The target is a transcription regulator with an HTH domain, from Cyanophyceae.

Target sequence: MTLTFNPEKYKELLTAYLPKIIKTEAENEEALAIVEDLMHRERSPEEDELYQLLITLIEKFEQEYYQINQQNNPQSMLLFLLDDSGKNKVDLQVFLGSESLVDNILNGKQKINIELSQKLGEFFNVEASLFHE

Starting minibinder sequence: SKEETLRELRQLMAQAPPRMREDVRRIIKDFGITSEEELLALVEAIQNGELTRFRILIAEKKIKEARQ

The two are predicted to dock like this:
């Protein structure tokens, strides 16, 4: 068994798989399928190089399309927690006793003061400080 | 502490696109991410833009463990 990288074997792999810059979700899914297949193999040095190349290309695509916004606002936290908890807007309306209050919080017309942050922390079972700016 | 790490993770997720949030949720569930050490590694991967590589490394570990 050789541990030495063979450029001719690598050339054959590149020809077979035709890796390229990923520009669409469909292309990314194809690359992920190749990575998953290679993940299940005992890889040669040449296969490992292709594997790492594909991972790099996938990472580049996902970084460009999954950017984190650095703006902290309580409305984003509220929307995240509603989605993550499986609770919906109606559940929160019942808890707070007001449809318009919930709408105004989500629209940014109502600031989340300390009292409201404590109620939201109770509703989601999280620290109230998550809703502070 | 584990609580501080969870707080930081929630702050990152509130700022993240919905697809990233779905991916992180699946990673936590599928690989049983629970310890402070595991959560910290996940947070660092997100902050450094290395979530893809983190996901793949965990999947590799799971495959190797299943082969034993």
């Amino acid at each position: 068994m050789t541990l030495t990288f063979n450029p001719e074997k690598y050339k054959e792999l590149l020809t077979a798989y035709l890796p390229k810059i990923i520009k669409t979700e469909a292309e990314n899914e194809e690359a992920l399928a190749i990575v998953e297949d290679l993940m299940h193999r005992e890889r040669s040095p040449e296969e490992d190089e292709l594997y790492q190349l594909l991972i790099t290309l996938i990472e580049k695509f996902e970084q460009e399309y999954y950017q984190i916004n650095q703006q902290n606002n309580p409305q984003s936290m509220l929307l995240f927690l509603l989605d993550d908890s499986g609770k919906n807007k109606v559940d929160l309306q019942v808890f707070l006793g007001s449809e318009s209050l919930v709408d105004n919080i989500l629209n940014g017309k109502q600031k989340i003061n300390i009292e409201l942050s404590q109620k939201l922390g109770e509703f989601f079972n999280v620290e109230a400080s998550l809703f502070h700016e | 502490s584990k609580e501080e790490t969870l707080r930081e993770l929630r702050q990152l997720m509130a700022q993240a696109p919905p697809r990233m949030r779905e991916d992180v949720r699946r990673i936590i569930k599928d690989f049983g991410i629970t310890s402070e050490e595991e959560l910290l590694a996940l947070v660092e991967a997100i902050q450094n833009g290395e979530l893809t590589r983190f996901r793949i490394l965990i999947a590799e570990k799971k495959i190797k463990e299943a082969r034993q």

Every structure and binding outcome here comes from computer prediction rather than measurement.

## Position 53

Problem: What does R53D, a charge reversal in the binder's fourth helix, do to the starting design?

Solution: Computed binding holds about level, and the starting design remains the current lead. The binder's Arg53 forms a salt bridge with target Glu59, hydrogen bonds to Gln52 and Thr56, and rests against Ile55. Aspartate gives these up and puts a like charge near Glu59. The pose shifts, and contacts made by the first helix rearrange, which may compensate.

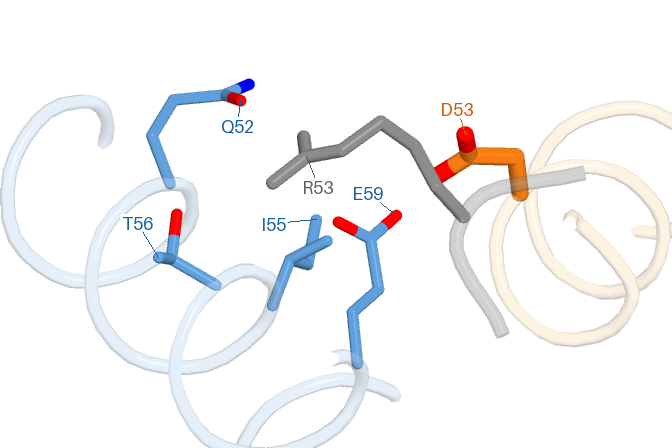
R53D beside target Gln52, Ile55, Thr56 and Glu59, with the old side chain gray, the new one orange and target residues blue. Dashes in these pictures mark polar contacts in a single prediction; the text counts only contacts that most of the models share.

## Positions 11 and 49

Problem: How does Q11I+G49R fare, altering the first helix and the loop before the fourth?

Solution: The modelled interface improves, and this mutant becomes the current lead. The binder's Ile11 keeps glutamine's contact with target Met77 and adds Leu130, a sensible match between nonpolar side chains. Arg49 retains glycine's backbone hydrogen bond to target Gln63, adds a bond to that residue's backbone, and lies against Gln63 and Tyr66. Neighboring binder residues gain backbone hydrogen bonds to target Glu62 and Gln63. Either change, or both, could be responsible.

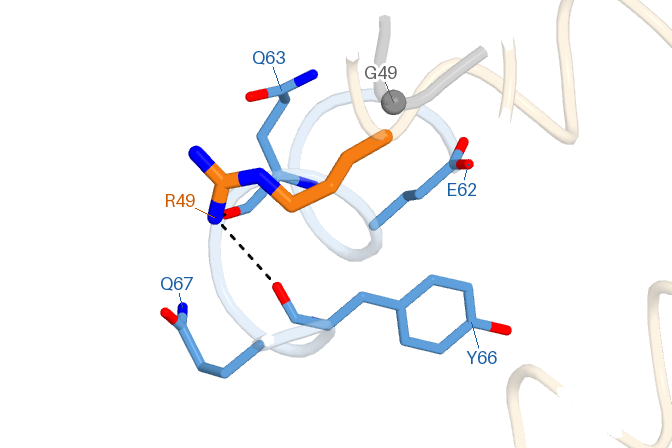
G49R with target Glu62, Gln63, Tyr66 and Gln67.

## Positions 53 and 60

Problem: What follows from R53V+E60Y, which removes two charges from the fourth helix?

Solution: Computed binding goes down sharply, and the pair is dropped. In the current lead, binder Arg53 pairs with target Glu59, while Glu60 has no lasting partner. The mutant cannot be placed on the target reliably, so its contacts are unknown. Since R53D was tolerated in the starting design, the lost salt bridge alone is a doubtful explanation.

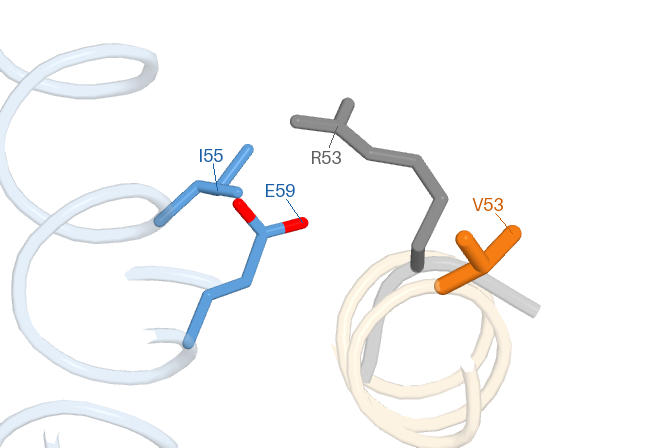
R53V laid onto the earlier pose, near target Ile55 and Glu59.

## Position 50

Problem: What is the effect of shortening a loop side chain with E50A?

Solution: The modelled interface is essentially unchanged, so the current lead stays. The binder's Glu50 only grazes target Glu62 and Gln63, and alanine still brushes Glu62. The glutamate seems to contribute little at this edge.

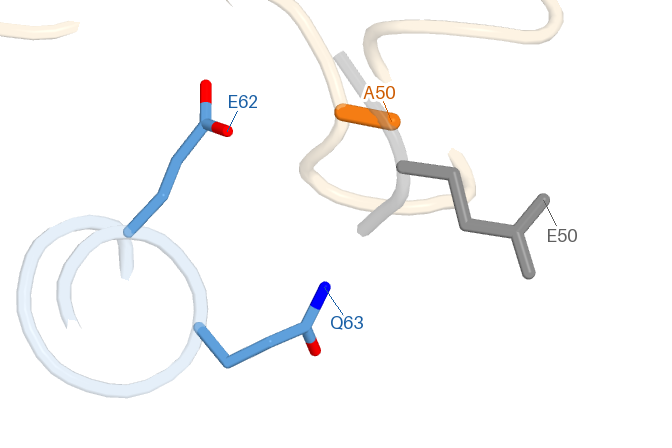
E50A next to target Glu62 and Gln63.

## Position 59

Problem: How does the fourth helix respond to A59Q?

Solution: Computed binding scarcely moves, and the change is not kept. Alanine and glutamine at this binder position both lean on target Met39. There appears to be room for the longer side chain, but its amide finds no hydrogen-bond partner.

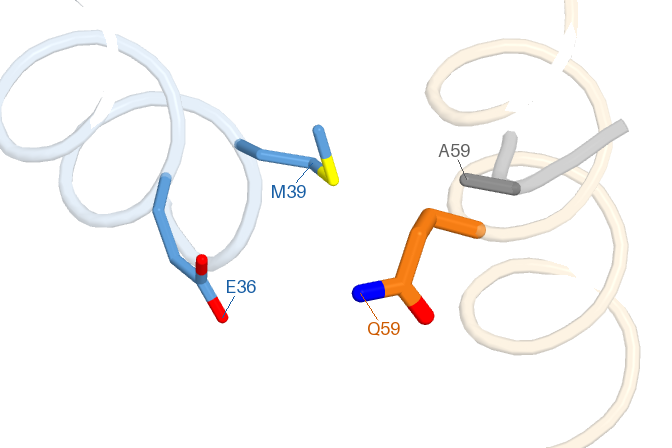
A59Q with target Glu36 and Met39.

## Position 15

Problem: What happens when Q15F puts an aromatic ring at the end of the first helix?

Solution: The modelled interface probably deteriorates, and the current lead is retained. The binder's Gln15 sits against target Ile68 and Asn69, with a hydrogen bond between its backbone and that of Asn69. Phenylalanine instead touches Asn72, Met77 and Leu130, while binder Arg7 loses its hold on target Glu127, Ser129 and Leu130. The new nonpolar packing may not repay the lost polar contacts.

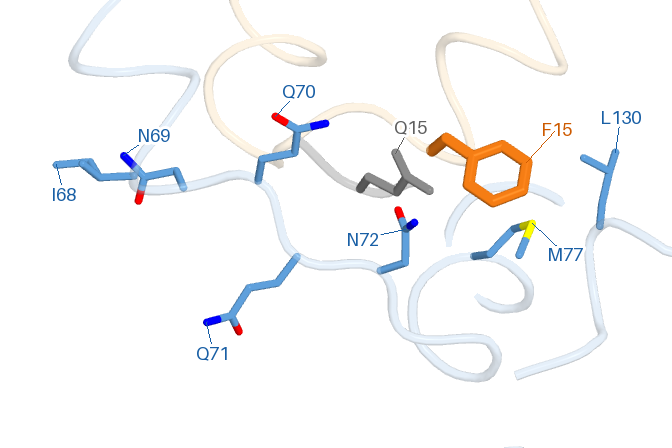
Q15F among target Ile68 through Asn72, Met77 and Leu130.

## Positions 10 and 25

Problem: What comes of R10Q+R25D, replacing an arginine in each of the first two helices?

Solution: Computed binding goes down, so neither change is kept. The binder's Arg10 lies against target Phe80 and Val126, whereas glutamine reaches only Phe80. Binder Arg25 forms salt bridges with target Asp83 and Asp84, which Asp25 cannot replace. Binder Arg7 also loses its usual partners. An acid is a poor match for this acidic patch, though the pair does not isolate that cost.

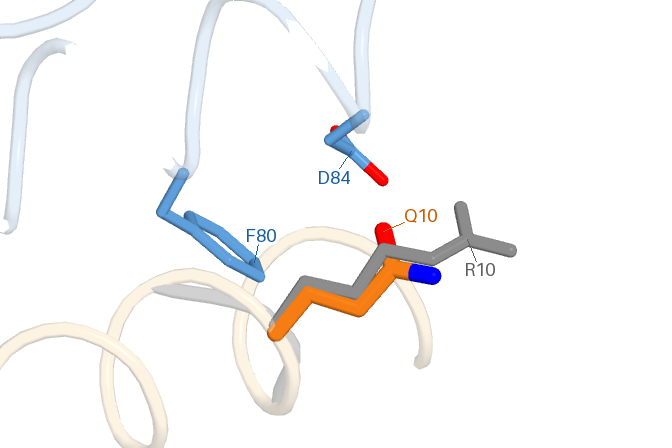
R10Q, with the old binder laid onto the new pose, near target Phe80 and Asp84.

## Position 50 again

Problem: What does a bulky loop residue, E50W, bring?

Solution: The modelled interface deteriorates, and the change is discarded. Like alanine, tryptophan merely brushes target Glu62, and the two cause similar shifts elsewhere. With tryptophan, however, binder Leu51 also loses its backbone hydrogen bond to Glu62. The large ring may disturb the loop without finding a surface to cover.

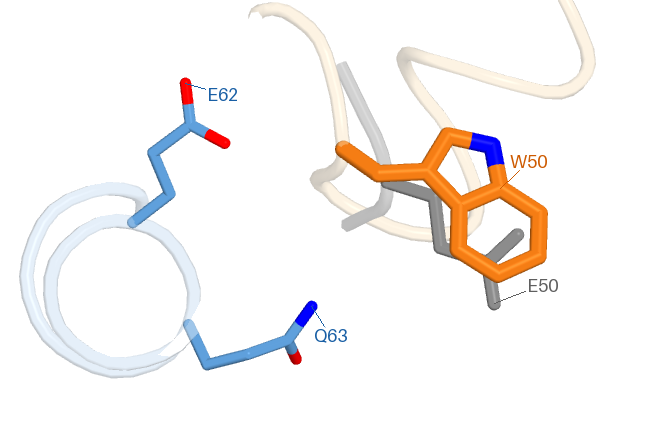
E50W beside target Glu62 and Gln63.

## Position 21

Problem: How does R21W, in the second helix, compare with the current lead?

Solution: Computed binding goes up, making this mutant the current lead. The binder's Arg21 contacts only target Phe80, while tryptophan spreads across Leu79, Phe80 and Asp83. Its broad ring plausibly covers this largely nonpolar surface better, enough to outweigh small contact losses at binder Asn48 and Arg49.

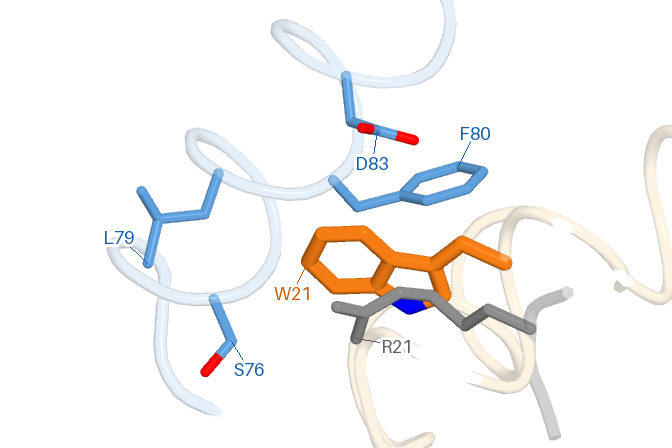
R21W with target Ser76, Leu79, Phe80 and Asp83.

## Position 55

Problem: What is the result of R55I in the fourth helix?

Solution: The modelled interface deteriorates, so arginine stays. The binder's Arg55 makes only glancing contact with target Leu32, and isoleucine makes no consistent contact. So small a difference does not explain the result. Arg55 pairs with target Glu62 or Glu36 in other models, so its charge may help near these acids.

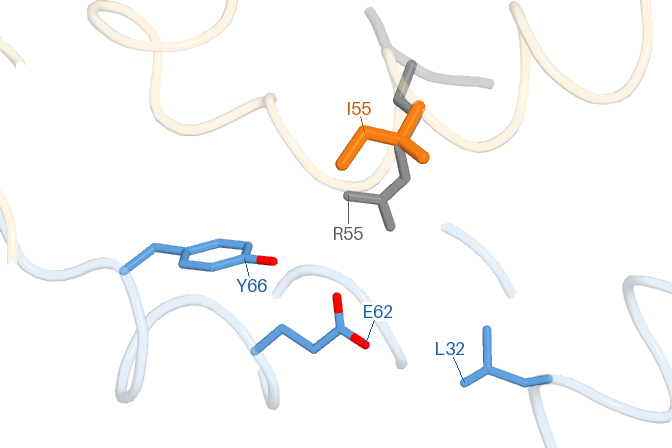
R55I near target Leu32, Glu62 and Tyr66.

## Position 25

Problem: What does trimming the second helix with R25A do?

Solution: Computed binding goes down steeply, and the mutant is set aside. Alanine loses the salt bridge from binder Arg25 to target Asp83 and supplies nothing in return. Binder Arg7 also leaves target Glu127, Ser129 and Leu130 for Asp84 and the backbone of Phe124 and Asn125. Together with R10Q+R25D, this suggests that Arg25 helps hold this side of the binder in position.

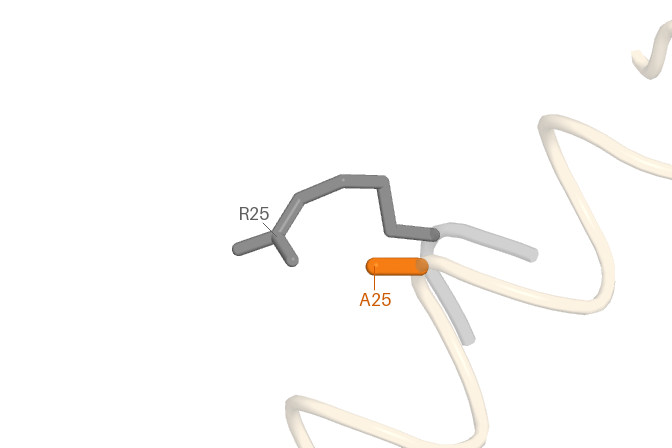
R25A, with the old binder laid onto the new pose and no target residue close enough to draw.

## Position 23

Problem: How does D23Q, exchanging an acid for an amide in the second helix, turn out?

Solution: The modelled interface improves, and the change joins the current lead. The binder's Asp23 hydrogen bonds to target Tyr66, whereas Gln23 bonds to Glu25. A longer, neutral hydrogen-bond donor probably suits the neighborhood of target Glu25 and Glu29 better than another negative charge. Binder Asn48 and Arg49 also recover their contacts with target Gln63 and Tyr66, although the fourth helix sheds some of its own.

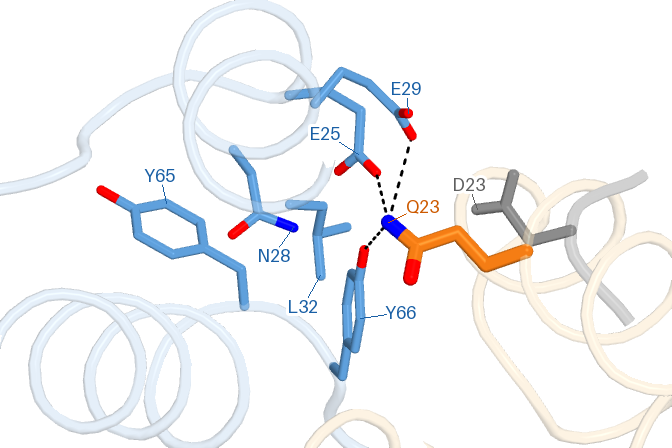
D23Q among target Glu25, Asn28, Glu29, Leu32, Tyr65 and Tyr66.

## Position 31

Problem: What does F31Y achieve by adding a hydroxyl in the second helix?

Solution: Computed binding stays much the same, and phenylalanine is kept. The binder's Phe31 has no regular contact with the target, and tyrosine only skims target Met39 and His40. The position seems too peripheral for the hydroxyl to matter.

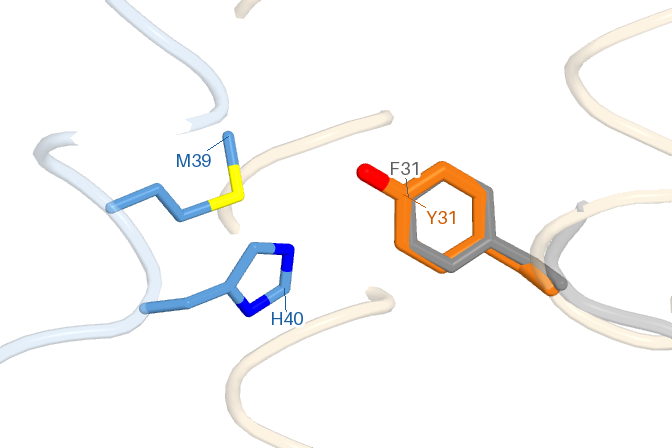
F31Y near target Met39 and His40.

## Position 10

Problem: What happens when R10M removes a charge from the first helix?

Solution: The modelled interface holds steady, leaving the current lead in place. The binder's Arg10 rests on target Phe80, Val126 and Leu130, and methionine keeps Phe80 and Leu130. Arginine apparently serves here through its long hydrocarbon stem, which methionine can mimic.

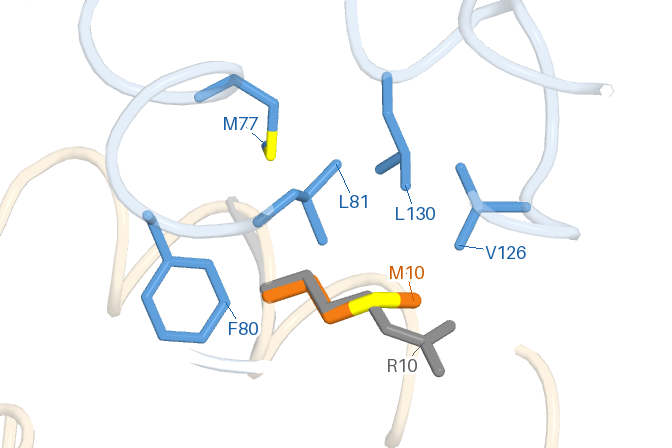
R10M with target Met77, Phe80, Leu81, Val126 and Leu130.

## Positions 46 and 49

Problem: How does I46Q+R49E, in the third helix and the following loop, affect the design?

Solution: Computed binding goes down a long way, and both changes are rejected. In the current lead, binder Ile46 hardly reaches target Ile68, while Arg49 hydrogen bonds to Gln63 and lies along Gln63, Tyr66 and Gln67. The mutant has no dependable pose. Glutamate may be repelled by the acidic target surface, or Gln46 may weaken the binder's own packing; the pair cannot distinguish these.

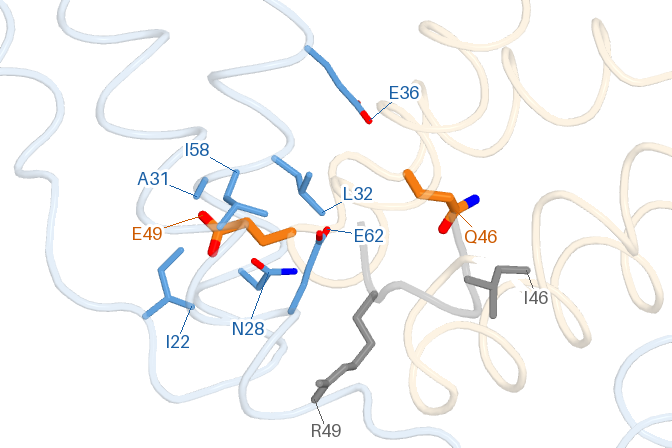
I46Q+R49E laid onto the earlier pose, with target residues including Leu32, Glu36, Ile58 and Glu62.

## Positions 15 and 20

Problem: What is the outcome of Q15V+M20F, in the first and second helices?

Solution: The modelled interface deteriorates severely, and the current lead stands. There, binder Gln15 bonds to target Asn72 and the backbone of Asn69, and Met20 nestles against Tyr66 and Ile68. No trustworthy pose emerges for the mutant. Valine cannot make a side-chain hydrogen bond, and a rigid ring may fit poorly where flexible methionine sits, but neither change can be singled out.

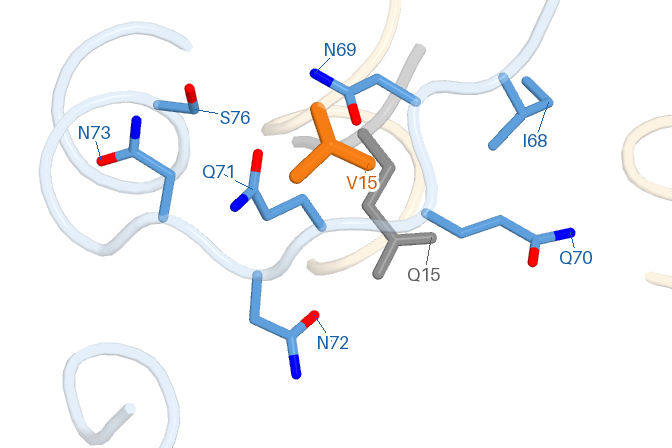
Q15V laid onto the earlier pose, near target Ile68 through Asn73 and Ser76.

## Position 49

Problem: What does R49M, a long but uncharged loop residue, do?

Solution: Computed binding goes down, so Arg49 is retained. Methionine still touches target Tyr66 and Gln67 and adds Ile68, but the hydrogen bonds to Gln63 disappear. Binder Leu51 also loses its backbone bond to target Glu62 and its contact with Tyr66. Arginine's polar head therefore seems to help seat the loop in a way that packing alone does not.

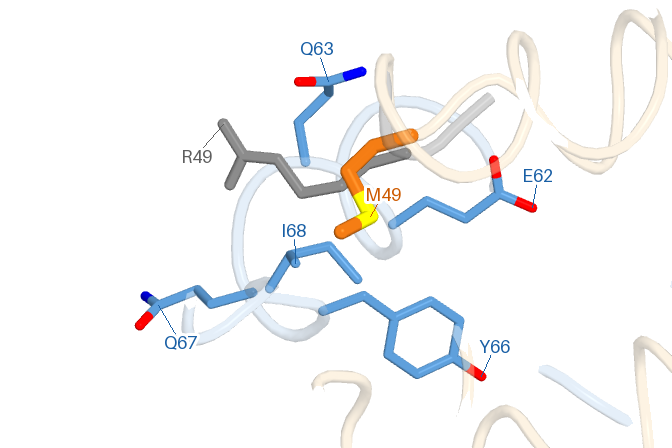
R49M with target Glu62, Gln63, Tyr66, Gln67 and Ile68.

## The resulting design

The best design carries Q11I+R21W+D23Q+G49R. Its computed binding is far above that of the start, and its interface is predicted with confidence.

Final sequence: SKEETLRELRILMAQAPPRMWEQVRRIIKDFGITSEEELLALVEAIQNRELTRFRILIAEKKIKEARQ

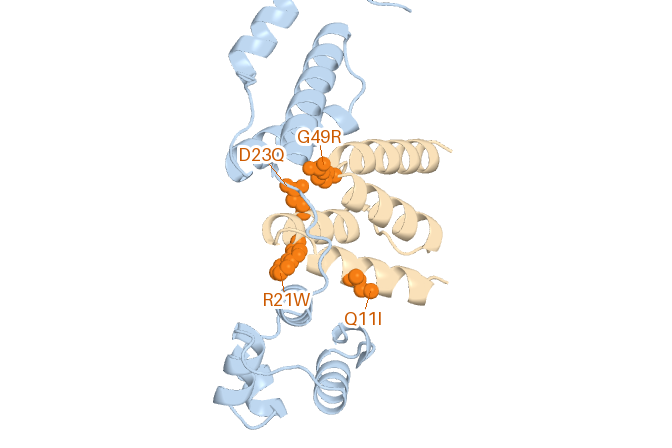
The final complex, with the target pale blue, the binder pale orange and side chains that differ from the start as orange spheres.

## What the target wants

The predictions favor nonpolar cover over the target's Met77, Leu79, Phe80 and Leu130. Tryptophan at binder position 21 has the clearest support, alongside a long arginine or methionine at 10 and isoleucine at 11, which was tested only with G49R.

Around that patch, they favor complementary polar groups: binder Arg25 facing target Asp83 and Asp84, Arg49 bonding to Gln63, and neutral Gln23 beside Glu25. Binder Arg55 also appears worth keeping near the target's acids. The best model further relies on binder Arg7 at target Glu127, Gln15 at Asn69 and Asn72, and Met20 against Tyr66 and Ile68.

The predictions disfavor removing arginine from binder positions 25, 49 or 55, placing tryptophan at 50 and, less certainly, phenylalanine at 15. The pairs R53V+E60Y, I46Q+R49E and Q15V+M20F are also best avoided. Modest substitutions at 31, 50 and 59 are tolerated but offer no computed gain.